# Side-chain replacements in a minibinder for a CheW-like domain

The target is a CheW-like domain-containing protein from Saccharospirillaceae.

Target sequence: MTMSNEMWVVVFLDQEPLAFPATLIKEVVPWQPLNPVPSTALGVMGLVGLRGETLAVIDLLRMTGHGQLDDPQFMLIVDFPESRMGLAVARVEGVQYFNTEDADTNMAGGYIQATAERDGRLYQLINPTGLEQLIGQHTDVGALVRDF

Starting minibinder, 65 residues: MTEEEIREEVKKDFKLFQEFAKFRGKEVSDEEFEKAFEKFKKSEYYEHYKRGEISFFEYLLLFLL

Here is the predicted structure of the unmutated complex.
Amino acid sequence: MTMSNEMWVVVFLDQEPLAFPATLIKEVVPWQPLNPVPSTALGVMGLVGLRGETLAVIDLLRMTGHGQLDDPQFMLIVDFPESRMGLAVARVEGVQYFNTEDADTNMAGGYIQATAERDGRLYQLINPTGLEQLIGQHTDVGALVRDF
Amino acid sequence: MTEEEIREEVKKDFKLFQEFAKFRGKEVSDEEFEKAFEKFKKSEYYEHYKRGEISFFEYLLLFLL
């Protein structure tokens, strides 16, 4: 199977563009206020209600110890293999099509599967399973939603 | 940049937005571009766009349903 041109949603948490497979992104919505939750792991910002569903919202910078996202403008609603949650983002660049056969797989962190270059810029391509596992190491998202 | 140069540039973002919407099971017609662009030109976001502070794709996420 040749997967040379898959659609990716490109966002910024801070300075580096991150790309998510478009198949993971249920929705991109403007930022909205969250319901606070007590005694949670760093990087859990709160809960959001969307169309009858309650989702945990994650600041991935804070969760991974790379600062924090001070002024999120959007939320990605992400369908991971085992869970659904919101990710806070500062900006949404748009969509890109990447040829993953040319991507550089020499990446640290486990939640980045590769980097790809387009017009002199490097994009970090998300590993969906790796990212879900990383978030799960910091918090049990299912429990947060159930106990709310 | 002239208004026409801006129009041609942001039309590329509109086409990508249409593809994103279609991928998500939603249709955004070609006719929506002109309406969205006219509103965009009258908004505060037009000057933000010229300064590189917002993309037209982001504008569409905020204002086109």
């Amino acid at each position: 199977m040749t997967m040379s041109n898959e659609m990716w949603v490109v966002v910024f948490l801070d300075q580096e563009p991150l790309a998510f497979p478009a198949t993971l992104i249920k929705e991109v919505v403007p930022w909205q206020p969250l319901n606070p939750v007590p005694s949670t792991a760093l990087g859990v910002m709160g809960l959001v209600g969307l169309r009858g569903e309650t989702l945990a919202v994650i600041d991935l910078l804070r969760m991974t110890g790379h600062g924090q996202l001070d002024d999120p403008q959007f939320m990605l609603i992400v369908d991971f293999p085992e869970s659904r949650m919101g990710l806070a983002v500062a900006r949404v660049e748009g969509v890109q099509y990447f040829n993953t056969e040319d991507a550089d797989t020499n990446m640290a962190g486990g939640y980045i599967q590769a980097t790809a270059e387009r017009d002199g810029r490097l994009y970090q391509l998300i590993n969906p399973t790796g990212l879900e596992q990383l978030i799960g190491q910091h918090t049990d998202v299912g429990a947060l939603v159930r106990d709310f | 940049m002239t208004e026409e140069e801006i129009r041609e540039e942001v039309k590329k973002d509109f086409k990508l937005f249409q593809e994103f919407a279609k991928f998500r099971g939603k249709e955004v017609s070609d006719e929506e571009f002109e309406k969205a662009f006219e509103k965009f030109k009258k908004s505060e976001y037009y000057e933000h766009y010229k300064r590189g502070e917002i993309s037209f794709f982001e504008y569409l996420l905020l204002f086109l349903l």

The site consists mostly of target β-strands, which the binder meets with two helices. Binder helix 1 lies over target Met7, Val9, Val95 and Tyr97 and reaches the stretch from Ala22 to Lys26. Binder helix 4 covers a largely nonpolar surface that includes target Val28, Pro30, Phe74 and Val92, with Arg91 alongside.

All structures and effects described here come from computation, and none has been confirmed by experiment. Each variant carries one or more replacements in the binder and is compared with the parent sequence, the best design up to that point.

## 1. E19I

E19I, in helix 1, is predicted to be deleterious. Binder Glu19 forms a hydrogen bond with target Tyr97. Isoleucine has no polar group on its side chain and rests against target Met7 instead. The new nonpolar contact apparently does not repay the lost bond, and the parent sequence stays.

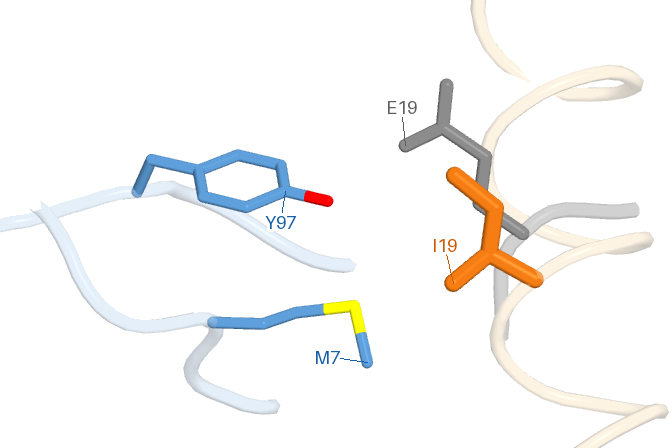
E19I near target Met7 and Tyr97, with the old side chain in gray, the new one in orange and target residues in blue. Dashes in these pictures mark polar contacts in a single prediction; the text counts only contacts that most of the models share.

## 2. E19V and F57H

With E19V and F57H together, predicted affinity is much lower. The variant cannot be placed reliably on the target, so only the old contacts offer clues. Valine cannot reproduce the hydrogen bond to target Tyr97, and histidine puts a smaller, more polar ring where binder Phe57 covers target Val92, Gly94 and Val95. Either change could contribute.

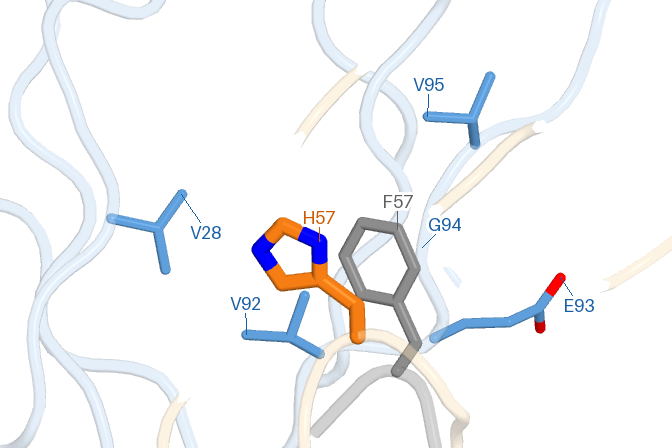
F57H with target Val28, Val92, Glu93, Gly94 and Val95.

## 3. I6V and A21K

The helix 1 pair I6V and A21K is predicted to be beneficial. Neither position contacts the target consistently, before or after, and binder Arg24 loses its hydrogen bond to the backbone of target Lys26. The contacts therefore do not explain the gain. Both replacements enter the parent sequence.

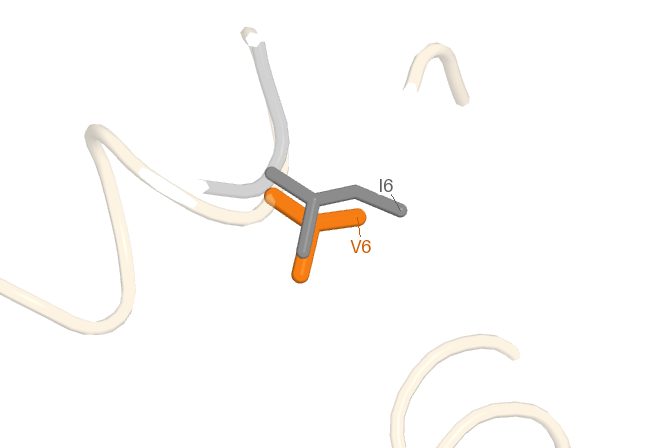
I6V, with no target residue near enough to be drawn.

## 4. K21A and L61F

Combining K21A with L61F lowers predicted affinity. Binder Leu61 sits against target Val28, Phe74 and Val92, whereas phenylalanine keeps only the valines. Binder Phe57 also loses target Val92, although binder Leu16, Phe20 and Ser55 gain contacts with target Tyr97, Ile25 and Glu93, respectively.

The rigid ring may fit this surface poorly. However, K21A undoes part of the previous gain's pair of replacements, so the loss cannot be assigned to position 61 alone. Neither change is kept.

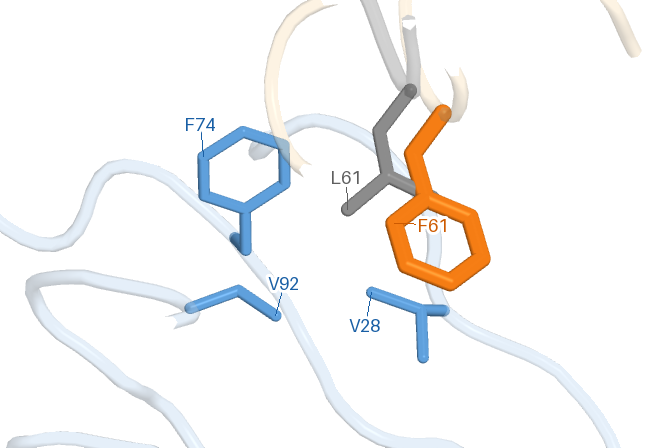
L61F beside target Val28, Phe74 and Val92.

## 5. E19M and E53K

E19M with E53K is predicted to be deleterious. Binder Met19 still touches target Tyr97, but the hydrogen bond is gone. Binder Glu53, in a loop, uses its backbone to bond with target Arg91, while Lys53 only grazes that residue. Both lost bonds may matter, as may placing a positive charge near an arginine. The parent sequence keeps both glutamates.

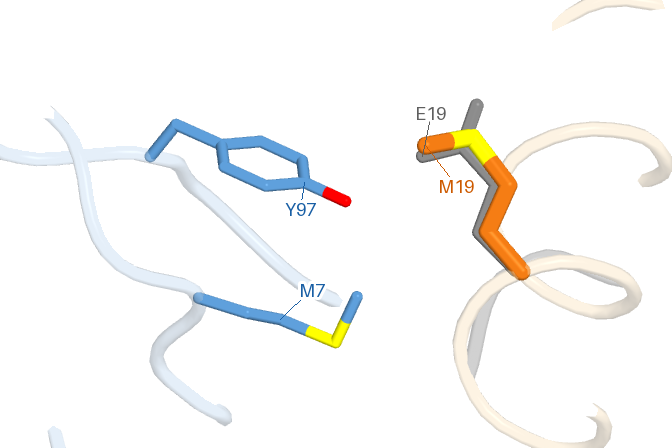
E19M with target Met7 and Tyr97.

## 6. E19K and E53N

For E19K with E53N, predicted affinity is lower. Binder Lys19 hardly reaches target Met7 and Tyr97, and binder Asn53 has only marginal contact with target Arg91. Binder Phe20 gains a contact with target Ile25, but the same hydrogen bonds are missing as in variant 5. Taken together, the variants at position 19 suggest that the glutamate's bond to target Tyr97 is useful, although only E19I tests it alone.

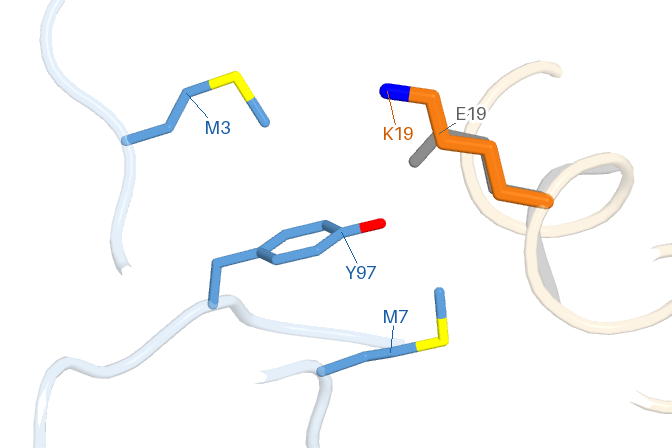
E19K near target Met3, Met7 and Tyr97.

## 7. L61I

L61I, in helix 4, is predicted to be beneficial. Isoleucine retains leucine's contacts with target Val28, Phe74 and Val92 and adds Val29 and Pro30. Helix 1 also adjusts: binder Leu16 gains target Tyr97, and binder Phe20 exchanges target Val28 for Ala22 and Ile25.

Leucine and isoleucine are isomers that differ in where the side chain branches, so the gain probably comes from a better match in shape. This variant becomes the parent sequence.

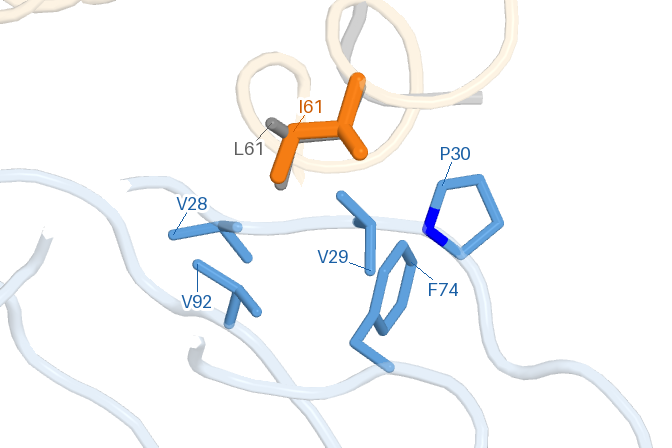
L61I among target Val28, Val29, Pro30, Phe74 and Val92.

## 8. E58D

E58D, also in helix 4, is predicted to be strongly deleterious. Binder Glu58 forms a salt bridge with target Arg91, hydrogen-bonds to the backbone of target Val92, and lies against both of these residues and target Phe74. Aspartate preserves the polar interactions, but its packing is confined to Phe74.

Aspartate is one methylene group shorter. The result suggests that charge alone is insufficient here, and that glutamate's length lets it pack closely while positioning its carboxylate.

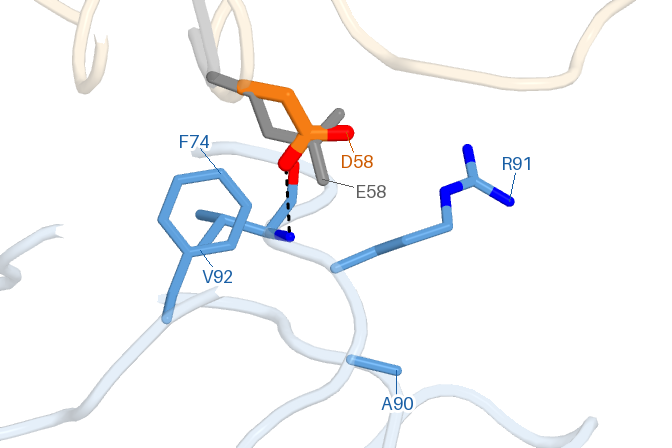
E58D with target Phe74, Ala90, Arg91 and Val92.

## 9. F23H, F57M, E58K and L62V

The combination of F23H, F57M, E58K and L62V gives far lower predicted affinity. No dependable bound arrangement emerges. In the parent sequence, Phe23 covers target Met7, Ala22 and Thr23, Phe57 lies along the target strand around Gly94, and Leu62 meets target Pro30 and Phe74. The variant alters all these nonpolar side chains and reverses the charge facing target Arg91. Repulsion is a plausible cause, but its share cannot be separated from the rest.

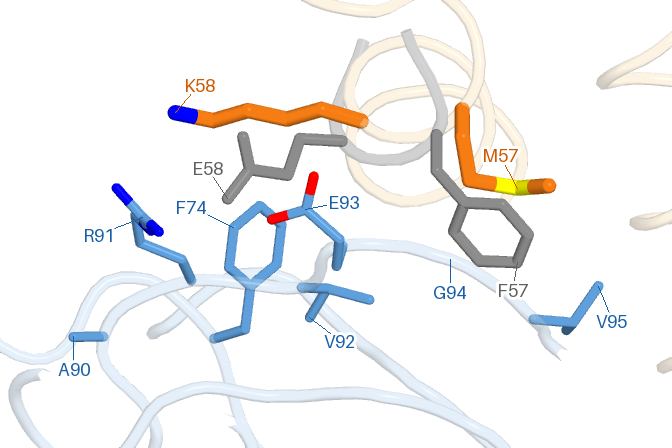
E58K and F57M with target Phe74 and the stretch from Ala90 to Val95.

## 10. E58F

On its own, E58F is predicted to be highly deleterious. The binder's position on the target is again uncertain. Phenylalanine offers ample nonpolar surface, but its ring can form neither the salt bridge to target Arg91 nor the hydrogen bond to the backbone of target Val92. Bulk seems to be no substitute for those interactions.

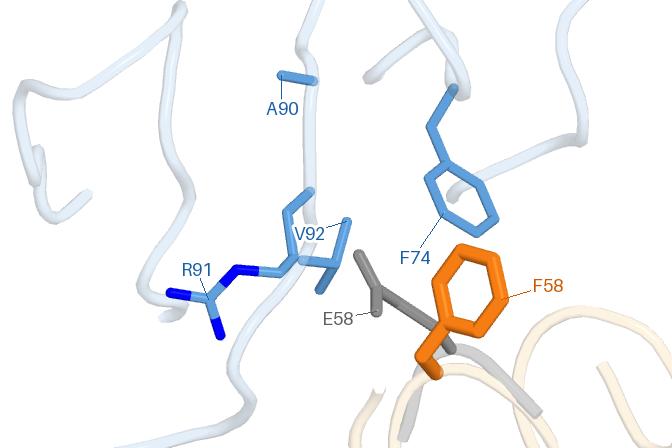
E58F beside target Phe74, Ala90, Arg91 and Val92.

## 11. R24F and E53L

When R24F is paired with E53L, predicted affinity falls sharply. Binder Arg24 hydrogen-bonds to the backbone of target Ile25, whereas Phe24 merely leans on that residue. Binder Phe20 also loses target Ala22 and Ile25.

In the current parent sequence, Glu53 only brushes target Arg91, and leucine does the same. The contacts thus point to position 24 as the likelier cause, though the variant does not isolate it.

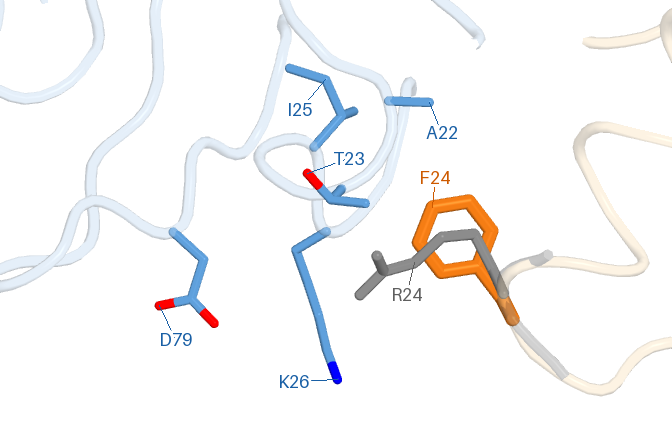
R24F with target Ala22, Thr23, Ile25, Lys26 and Asp79.

## 12. E53A

The loop replacement E53A is predicted to be neutral. Glutamate and alanine both make only glancing contact with target Arg91, so this carboxylate appears dispensable, in contrast to that of binder Glu58. Opposite charges near each other need not form a useful pair. The result also strengthens the suspicion that R24F drives the preceding loss. The parent sequence retains Glu53.

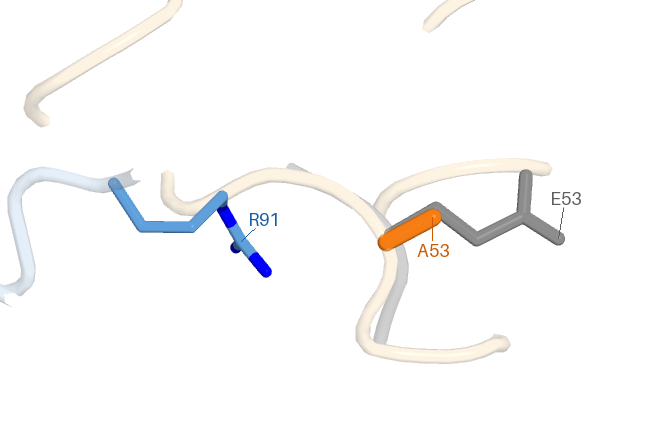
E53A near target Arg91.

## 13. T2S and L62I

T2S with L62I leaves predicted affinity about the same. Binder position 2 has no consistent target contact with either side chain. Binder Leu62 touches target Pro30 and Phe74, while Ile62 touches only Phe74. Position 62 seems to tolerate this change of shape, but the exchange that helps at position 61 brings no evident gain one residue along. Neither replacement is carried forward.

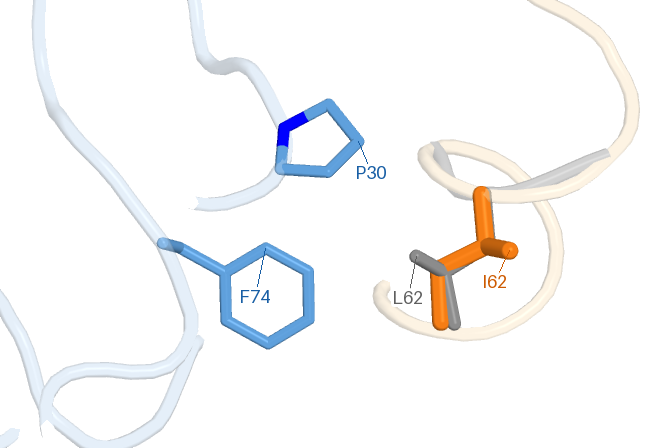
L62I with target Pro30 and Phe74.

## 14. K15E and I61S

Together, K15E and I61S are predicted to be strongly deleterious. Binder position 15 makes no lasting contact in either form. Binder Ile61 fits against target Val28, Val29, Pro30, Phe74 and Val92, whereas the small, polar serine scarcely reaches Val28, Pro30 and Phe74.

Binder Arg24 gains a hydrogen bond to the backbone of target Thr23, contact with target Ile25 and a salt bridge with target Asp79. The lost nonpolar packing probably outweighs these additions, although the charge reversal at position 15 may also contribute.

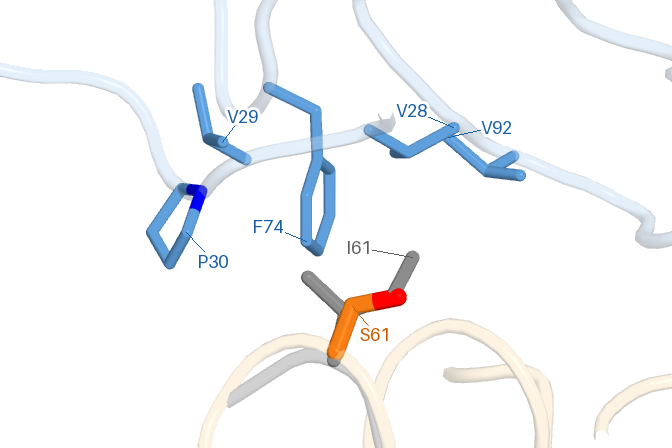
I61S among target Val28, Val29, Pro30, Phe74 and Val92.

## 15. E58N

With E58N, predicted affinity is much lower. The complex is too uncertain for new contacts to be read. Asparagine is shorter than glutamate and lacks the charge that pairs with target Arg91. Alongside the aspartate and phenylalanine variants, this suggests that binder position 58 needs both reach and negative charge.

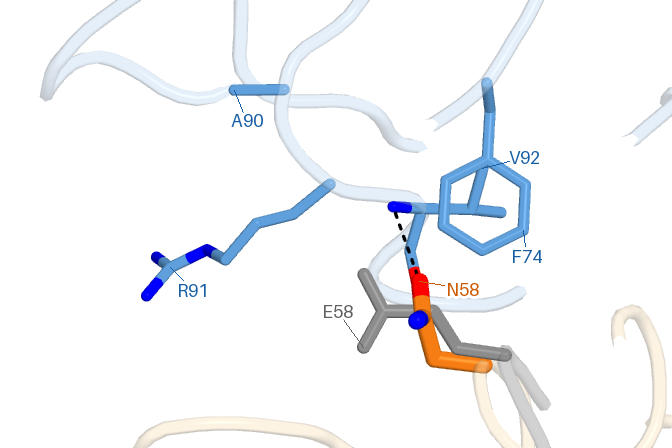
E58N near target Phe74, Ala90, Arg91 and Val92.

## 16. L16V

L16V, in helix 1, is predicted to be highly deleterious. Binder Leu16 spans target Val95 and Tyr97, while the shorter valine reaches only Val95. Binder Phe20 also regains target Val28. These modest shifts do not readily explain so large an effect. Valine branches at its β-carbon, which generally suits helices less well, so it may disturb helix 1 locally. The parent sequence is unchanged.

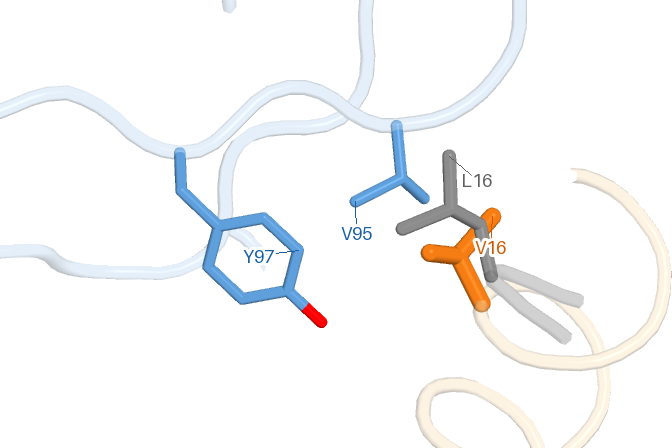
L16V with target Val95 and Tyr97.

## 17. L16G, F23A, R24K and L65N

The set L16G, F23A, R24K and L65N is predicted to be beneficial. Binder Lys24 keeps arginine's hydrogen bond to the backbone of target Ile25 and adds one to that of Ala22. At the binder's C-terminus, Asn65 bonds to the backbone of target Val28, a residue that Leu65 only skims.

Packing, meanwhile, decreases. Binder Gly16 loses target Tyr97 and hardly meets Val95. Binder Ala23 gives up target Ala22 and Thr23 and only grazes Met7, and binder Ile61 loses target Val92. The new backbone bonds may outweigh these losses, but no single replacement can be credited. Leucine at position 16 is evidently not required in this setting. All four replacements enter the parent sequence.

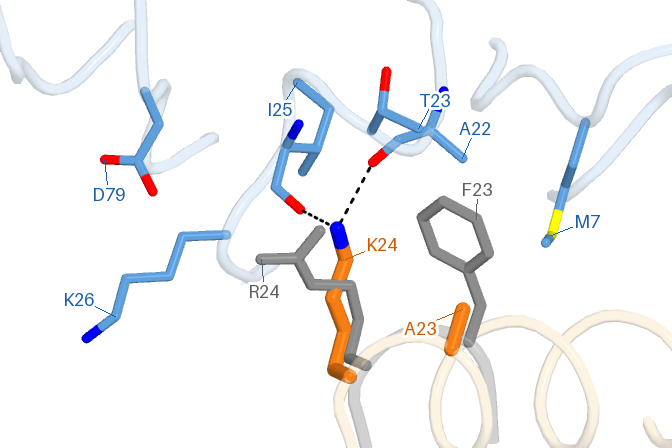
R24K and F23A with target Met7, Ala22, Thr23, Ile25, Lys26 and Asp79.

## 18. F20I

F20I makes predicted affinity far lower. Binder Phe20 lies against target Val9, Ala22 and Ile25, whereas isoleucine contacts target Met7 and Val95. Binder Lys24 also loses its bond to the backbone of target Ala22. New contacts from binder Glu19, Lys24 and Ile61 to target Met7, Lys26 and Val92, respectively, do not compensate. The aromatic ring may both fill this patch and help hold helix 1 in place for hydrogen bonding, and the parent sequence keeps it.

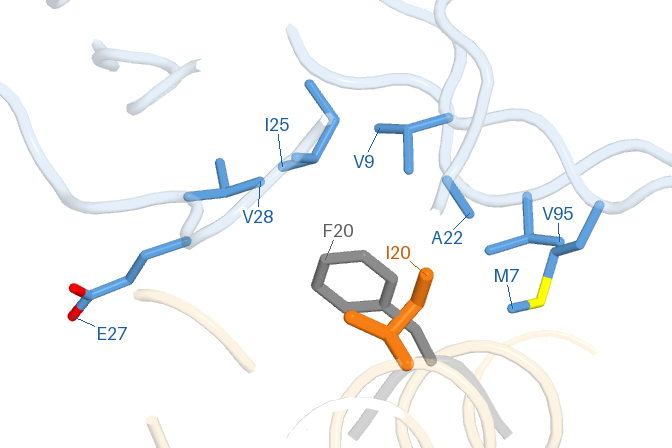
F20I with target Met7, Val9, Ala22, Ile25, Glu27, Val28 and Val95.

## The resulting design and the target's preferences

Variant 17 is the best design overall, with much higher predicted affinity than the start and a confidently modelled interface. It carries I6V, L16G, A21K, F23A, R24K, L61I and L65N.

Final sequence: MTEEEVREEVKKDFKGFQEFKKAKGKEVSDEEFEKAFEKFKKSEYYEHYKRGEISFFEYLILFLN

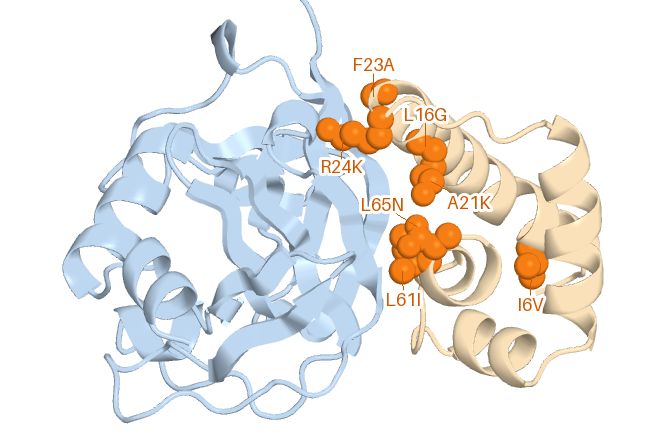
The whole final complex, with the target in pale blue, the binder in pale orange and side chains that differ from the start as orange spheres.

On binder helix 4, the predictions favor glutamate at position 58, where it reaches target Arg91 and the Val92 backbone while packing closely. They favor isoleucine at position 61 for the nonpolar patch around target Val28, Pro30 and Phe74. Binder Phe57 and Leu62 extend this packing, and isoleucine appears acceptable at position 62.

On binder helix 1, they favor phenylalanine at position 20, glutamate at position 19 facing target Tyr97, and a hydrogen-bond donor such as lysine at position 24 facing the target backbone. Binder Asn65 supplies a further backbone bond. The support for Lys24, Asn65 and small residues at binder positions 16 and 23 applies only to their combination.

The predictions disfavor shortening or neutralizing binder Glu58, giving up the hydrogen bond from Glu19, and placing valine at position 16 or isoleucine at position 20. With less certainty, because other replacements accompany them, they also disfavor phenylalanine at binder position 24 or 61, histidine or methionine at 57, lysine at 58 and serine at 61.